# Substitutions in a minibinder against a phage gp6-like head-tail connector protein

The starting design is a 63-residue minibinder that lays two helices across the strands and neighboring loops of its target, a phage gp6-like head-tail connector protein from Phyllobacterium. All structures and binding outcomes here are computational predictions, with no experimental measurement behind them.

Target: MTLAILTAPALEPVTLAELRQFLRLDNGSEDALLIGLIKAARETLEQQTGLALVTQTWRLYADRWPRHGLIKIAKYPLRSIVSVTAYQDDGTPVALAQDSIHLNGSTRPARFYLAAPSHAALSGLEIDFEAGFGEAGTDVPDALRHAIMTLVAHWYEFRGVFDVSQQPVSYPPAFERTVGLWRRISL

Starting binder: QRLSVPDAFRIYLRARHAFRRAKKAGRDGGSPEYRRALREYKFAKREFKRTVADEERRVLRAQ

Here is the predicted structure of the unmutated complex.
Amino acid sequence: MTLAILTAPALEPVTLAELRQFLRLDNGSEDALLIGLIKAARETLEQQTGLALVTQTWRLYADRWPRHGLIKIAKYPLRSIVSVTAYQDDGTPVALAQDSIHLNGSTRPARFYLAAPSHAALSGLEIDFEAGFGEAGTDVPDALRHAIMTLVAHWYEFRGVFDVSQQPVSYPPAFERTVGLWRRISL
Amino acid sequence: QRLSVPDAFRIYLRARHAFRRAKKAGRDGGSPEYRRALREYKFAKREFKRTVADEERRVLRAQ
Repeated sequence: MTLAILTAPALEPVTLAELRQFLRLDNGSEDALLIGLIKAARETLEQQTGLALVTQTWRLYADRWPRHGLIKIAKYPLRSIVSVTAYQDDGTPVALAQDSIHLNGSTRPARFYLAAPSHAALSGLEIDFEAGFGEAGTDVPDALRHAIMTLVAHWYEFRGVFDVSQQPVSYPPAFERTVGLWRRISL
Repeated sequence: QRLSVPDAFRIYLRARHAFRRAKKAGRDGGSPEYRRALREYKFAKREFKRTVADEERRVLRAQ
């Protein structure tokens, strides 16, 4: 199975104004740097936890029909299944009807069931889905927003001390604790 | 020519189907048809994975 982003989130979980306040900065002279750090911190947090923070769309490529029709989505929280396209052996796409999709998004990983079609051999699936806590940064849990700001503050502190090749490879302990908690939330 | 990710996926699935047919029919790894189908399958799989990675970078960069 291969997962690919279709649409990046429309905004970051943390605003520049919130970050400047967190860092005790009086103006926007470093906003270009901070924009990049927020994006990098958000991507790092999402990669480490498997979360989608602000709502975004993904496609899952499954190169075979799932056993027992069960599919697990590695992005949390799952909001909706946008579409399921199956491929016949000759490459012809077949859109699956919404009534053949039985979503249980309350678990982690989220699960859904596909009713097997009664005809045609199917060789692969494309599953478009929406994931995230909501469309606003304030929909993202405060602990995760704080983890982003903590990681940005860590990188900001080292911006003039190390060149890129010498950047610290470890994360702040508070960030690592948040990652550990949220990686296990559905176990 | 740059394939879309869905086009690369369809090519990969068809190449895998053709390889499975050639494996089933030939039953040995020596036939020219089997070796060709295997090469095409491996290439299509690599191209699909590369196309996914390229598209992800494009989407994240355009943010």

On the binder's first helix, V5, F9 and L13 cover a patch around target Y61 and Y87, while Y12 and R16 engage the target's loop residue D63. On the second helix, binder F48, V52, E56 and V59 run along target T2, I5 and A8, and the tail reaches target K39 and R42. Each mutant is built on the best design so far, the incumbent, and compared with it.

## 1. Y12N

Y12N is predicted to bind far more tightly. The asparagine keeps the hydrogen bond to target D63 but gives up the ring's packing against it. Binder Y41 now packs and hydrogen-bonds there, and binder R16 settles against target R64. The smaller side chain probably makes room for its neighbors to engage this loop. This mutant becomes the incumbent.

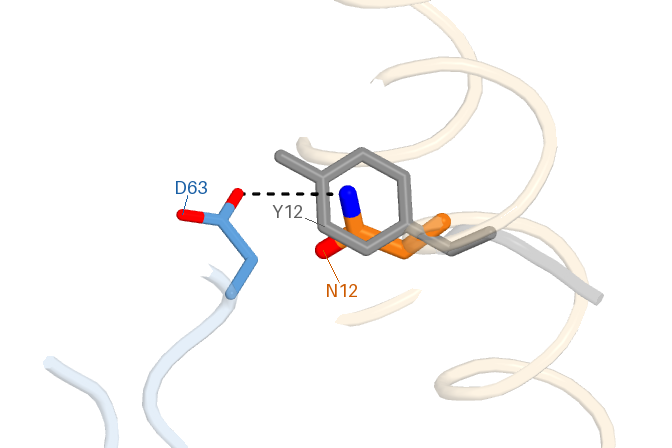
Y12N beside target D63, with the old side chain gray, the new one orange and target residues blue. Here and below, any dashes link polar atoms that lie close in one sampled model; the discussion ignores those that don't recur across predictions.

## 2. P6T

The predicted effect of P6T is negative. Proline only grazes target Y61, whereas threonine hydrogen-bonds to target R59 and Y61. However, binder N12, Y41 and K45 each lose an interaction with target D63, which may outweigh the new bonds.

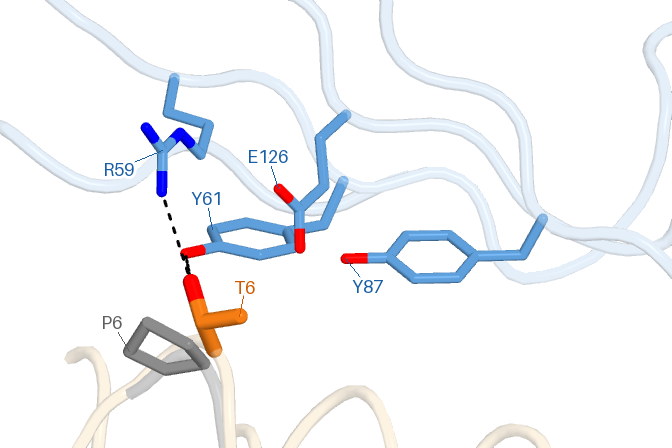
P6T with target R59, Y61, Y87 and E126.

## 3. R61A

R61A leaves predicted binding essentially unchanged. Arginine and alanine both merely brush target K39, so the long side chain seems to add little. The incumbent keeps R61.

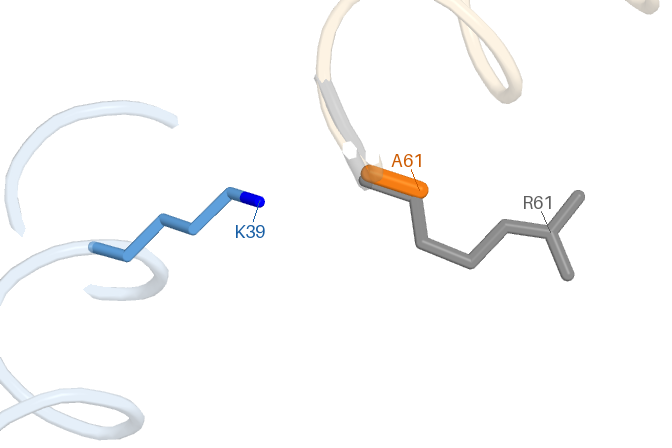
R61A near target K39.

## 4. R16K

With R16K, the binder is predicted to bind far more weakly. Lysine retains the salt bridge to target D63 and adds a hydrogen bond to its backbone, but lacks arginine's packing against target R64. The hydrogen bonds from binder N12 to target D63 and binder Y41 to target R64 also disappear. Positive charge alone is apparently insufficient, and arginine's broad, flat end may help organize this cluster.

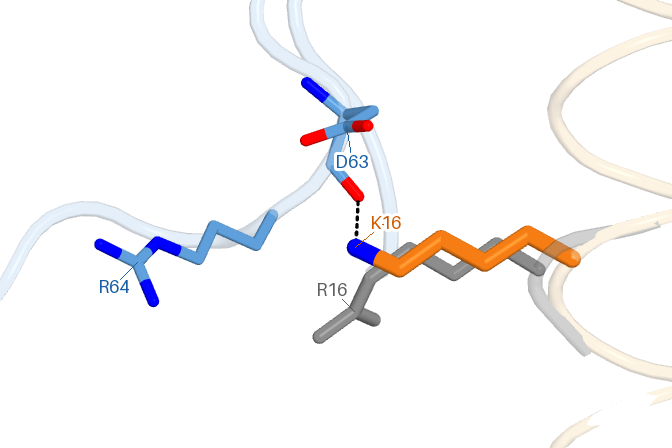
R16K with target D63 and R64.

## 5. Y41F

Y41F is predicted to bind more weakly. Removing the hydroxyl eliminates hydrogen bonds to target D63 and R64, and the remaining ring hardly reaches D63. This suggests that the polar tip is what holds the tyrosine against the loop.

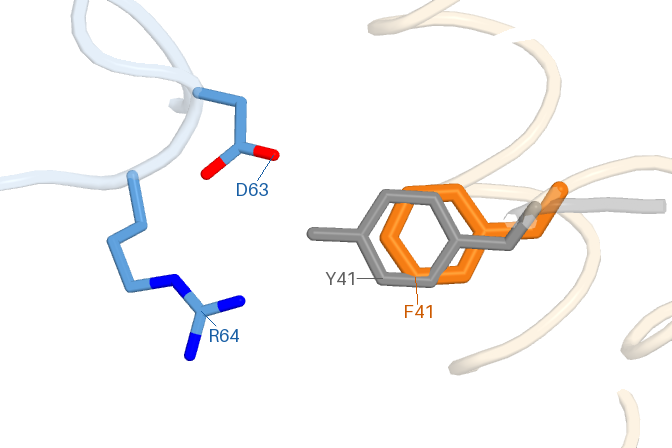
Y41F alongside target D63 and R64.

## 6. R16K/Y41K

Together, R16K and Y41K have a strongly negative predicted effect. Binder K16 pairs with target D63 but does not pack on R64, and binder K41 finds no lasting contact to replace the tyrosine's. Binder N12 loses its hydrogen bond too. Since R16K alone is already very costly, the share due to Y41K is unclear.

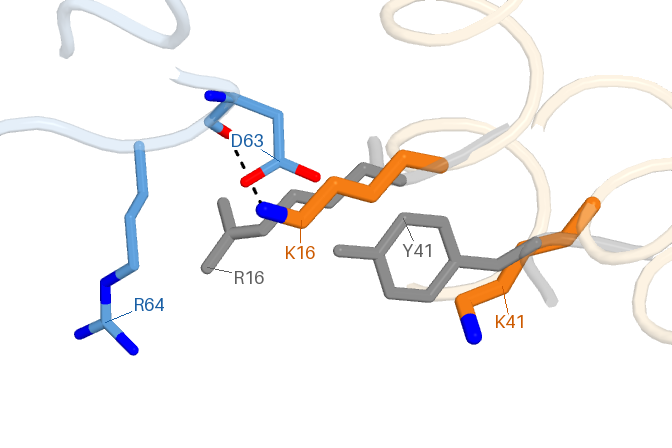
R16K/Y41K with target D63 and R64.

## 7. L13R/V52F

L13R/V52F is predicted to bind much more weakly. In the incumbent, binder L13 rests on target D63 and Y87, and binder V52 on target T2 and A4. The mutant cannot be placed reliably, so its contacts are unknown. A charge in one packed site or extra bulk in the other could be responsible.

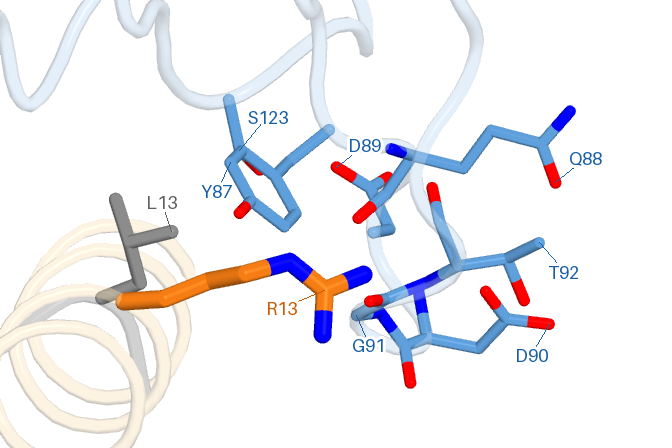
L13R, overlaid on the incumbent's pose, with target Y87 through T92 and S123.

## 8. R16P/F48D

Predicted binding falls sharply with R16P/F48D. The pair replaces an arginine lying against target D63 and R64 and a ring lying against target T2 and Y61, and no dependable binding arrangement emerges. Proline tends to disrupt helices, and aspartate is a poor replacement for aromatic packing, so either or both could be at fault.

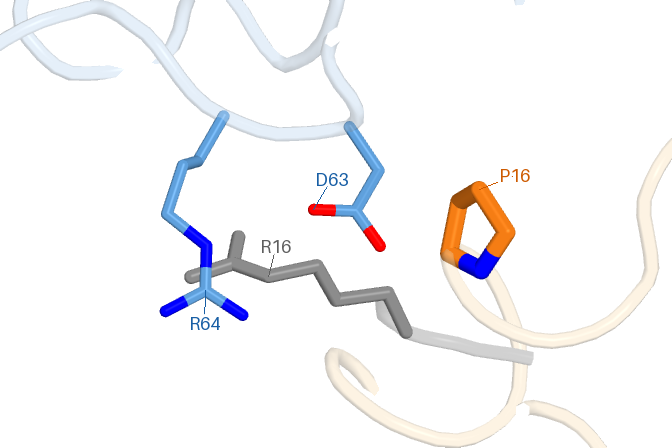
R16P, superimposed on the incumbent's pose, with target D63 and R64.

## 9. R16Y/H17W

The predicted effect of R16Y/H17W is roughly neutral. Binder Y16 cannot form the salt bridge but still packs against target D63 and R64, consistent with a flat side chain suiting this site. Binder W17 loses histidine's hydrogen bond to the target D89 backbone while spreading over Y87, Q88, D89 and G91. A gain at one position could mask a loss at the other, and neither substitution is kept.

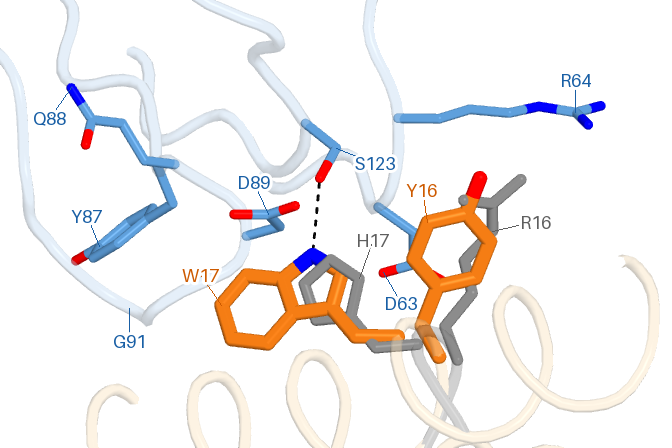
R16Y/H17W with target D63, R64, Y87, Q88, D89, G91 and S123.

## 10. E56N/L60R

E56N/L60R is predicted to bind more tightly. Where glutamate simply rests on target I5, binder N56 also hydrogen-bonds to the backbone of target L3 and I5. An amide can both donate and accept, which suits exposed strand backbone. Binder R60 preserves the backbone hydrogen bond to target K39 and adds packing on I5 and E43, whose negative charge may favor arginine. The two contributions cannot be separated, and both substitutions join Y12N in the incumbent.

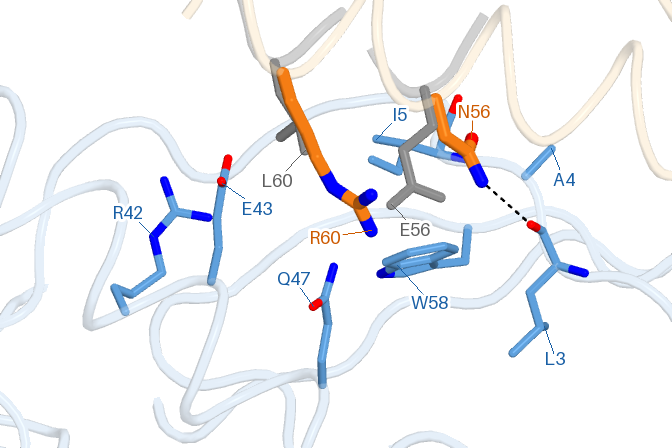
E56N/L60R with target L3, A4, I5, R42, E43, Q47 and W58.

## 11. P6T/R16K

Combining P6T with R16K weakens predicted binding. Binder T6 hydrogen-bonds to target R59, Y61 and E126, where proline has no consistent contact. Binder K16 forms a salt bridge with target D63, but the packing on R64 goes, as do loop contacts from binder N12 and Y41. Once again, new bonds elsewhere do not appear to pay for disturbing this cluster.

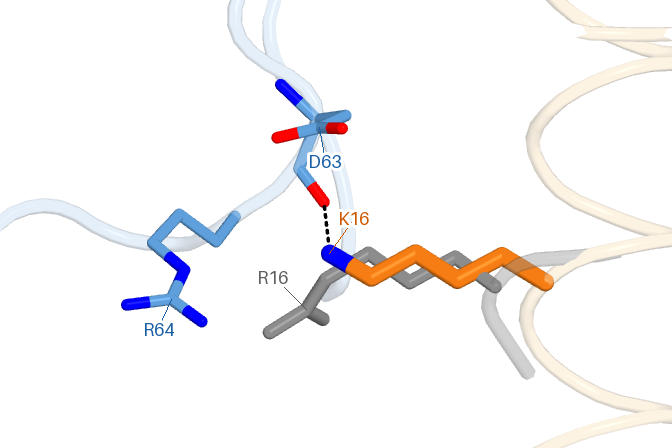
The R16K substitution with target D63 and R64.

## 12. N12Y/R61A

For N12Y/R61A, the predicted effect is negative. The restored tyrosine packs on target D63, while binder Y41 loses its hold there and binder R16 stops packing on target R64. Binder position 61 remains marginal to target K39. Given the earlier neutrality of R61A, N12Y is the likelier cause.

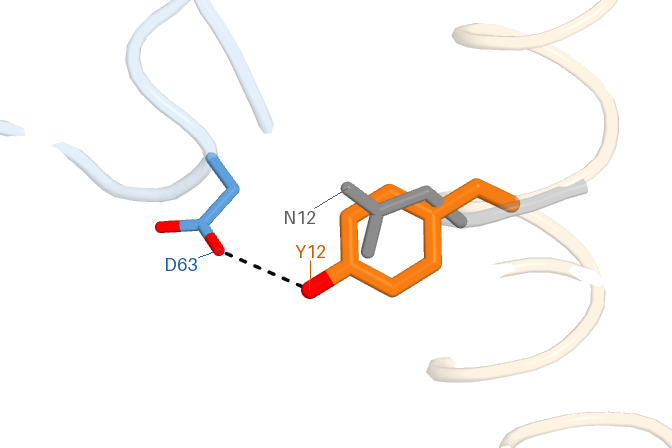
The N12Y substitution beside target D63.

## 13. N12Y/K49L

N12Y/K49L is predicted to bind more weakly. Binder L49 packs against target T2, which lysine only skims. But with binder Y12 against target D63, binder Y41 again loses its hydrogen bond there, and binder R16 its packing on target R64. Any benefit from leucine seems too small to compensate.

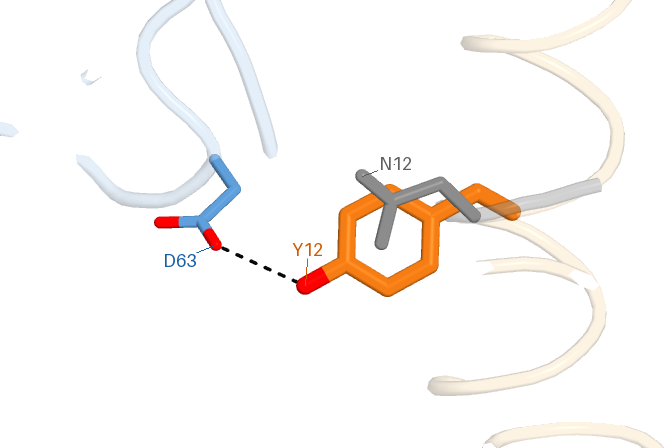
N12Y next to target D63.

## 14. V5P

V5P makes little difference to predicted binding. Most of valine's contact with target Y61 goes, while binder F9 gains packing on target L125. Proline is probably tolerated because it sits near the start of the helix, where its missing backbone NH matters less. The incumbent retains valine.

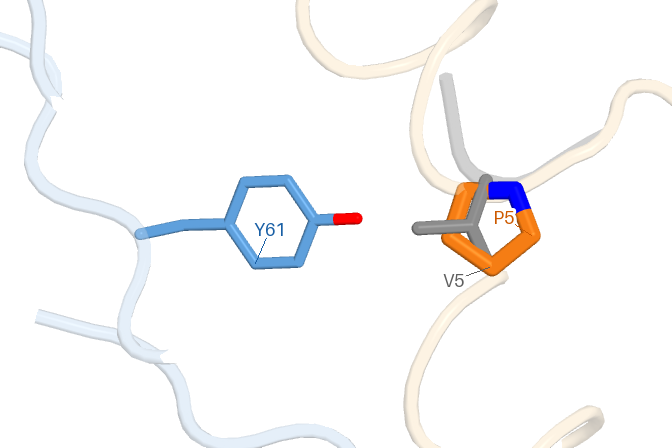
V5P beside target Y61.

## 15. N12Y

On its own, N12Y has a negative predicted effect. Tyrosine keeps the hydrogen bond to target D63 and adds packing, but binder Y41 loses both interactions with that residue, and binder R16 no longer packs on target R64. This isolates the reversion and supports the idea that a ring here crowds out more useful contacts.

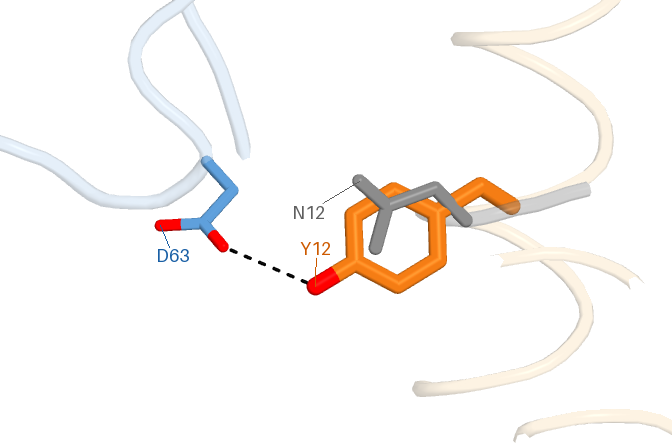
N12Y with target D63.

## What the predictions favor

The best design is Y12N/E56N/L60R, which has a confidently modelled interface and is predicted to bind far more tightly than the start.

Final binder: QRLSVPDAFRINLRARHAFRRAKKAGRDGGSPEYRRALREYKFAKREFKRTVADENRRVRRAQ

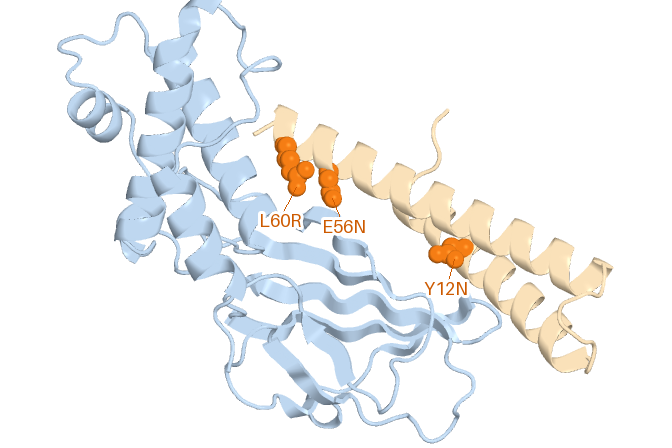
The final complex, with the target pale blue, the binder pale orange and the Y12N/E56N/L60R side chains as orange spheres.

At the target's D63/R64 loop, the predictions favor a cooperating group of binder side chains: a compact asparagine at 12, a tyrosine with its hydroxyl at 41, and a residue at 16 that packs on both loop residues. Arginine does this, as does tyrosine, though that is tested only with H17W. Binder K45 adds a salt bridge to target D63.

Binder F9, L13, F48 and V52 supply hydrophobic packing over the target's strands. Farther along, the favored pairing is an amide at binder 56 for the target's strand backbone and an arginine at binder 60 reaching target I5 and E43. Binder positions 5 and 61 tolerate the substitutions tried.

The predictions argue against tyrosine at binder 12, lysine at 16, phenylalanine at 41 and threonine at 6, as well as the pairs L13R/V52F and R16P/F48D. When a substitution adds a contact, check what its neighbors lose around target D63.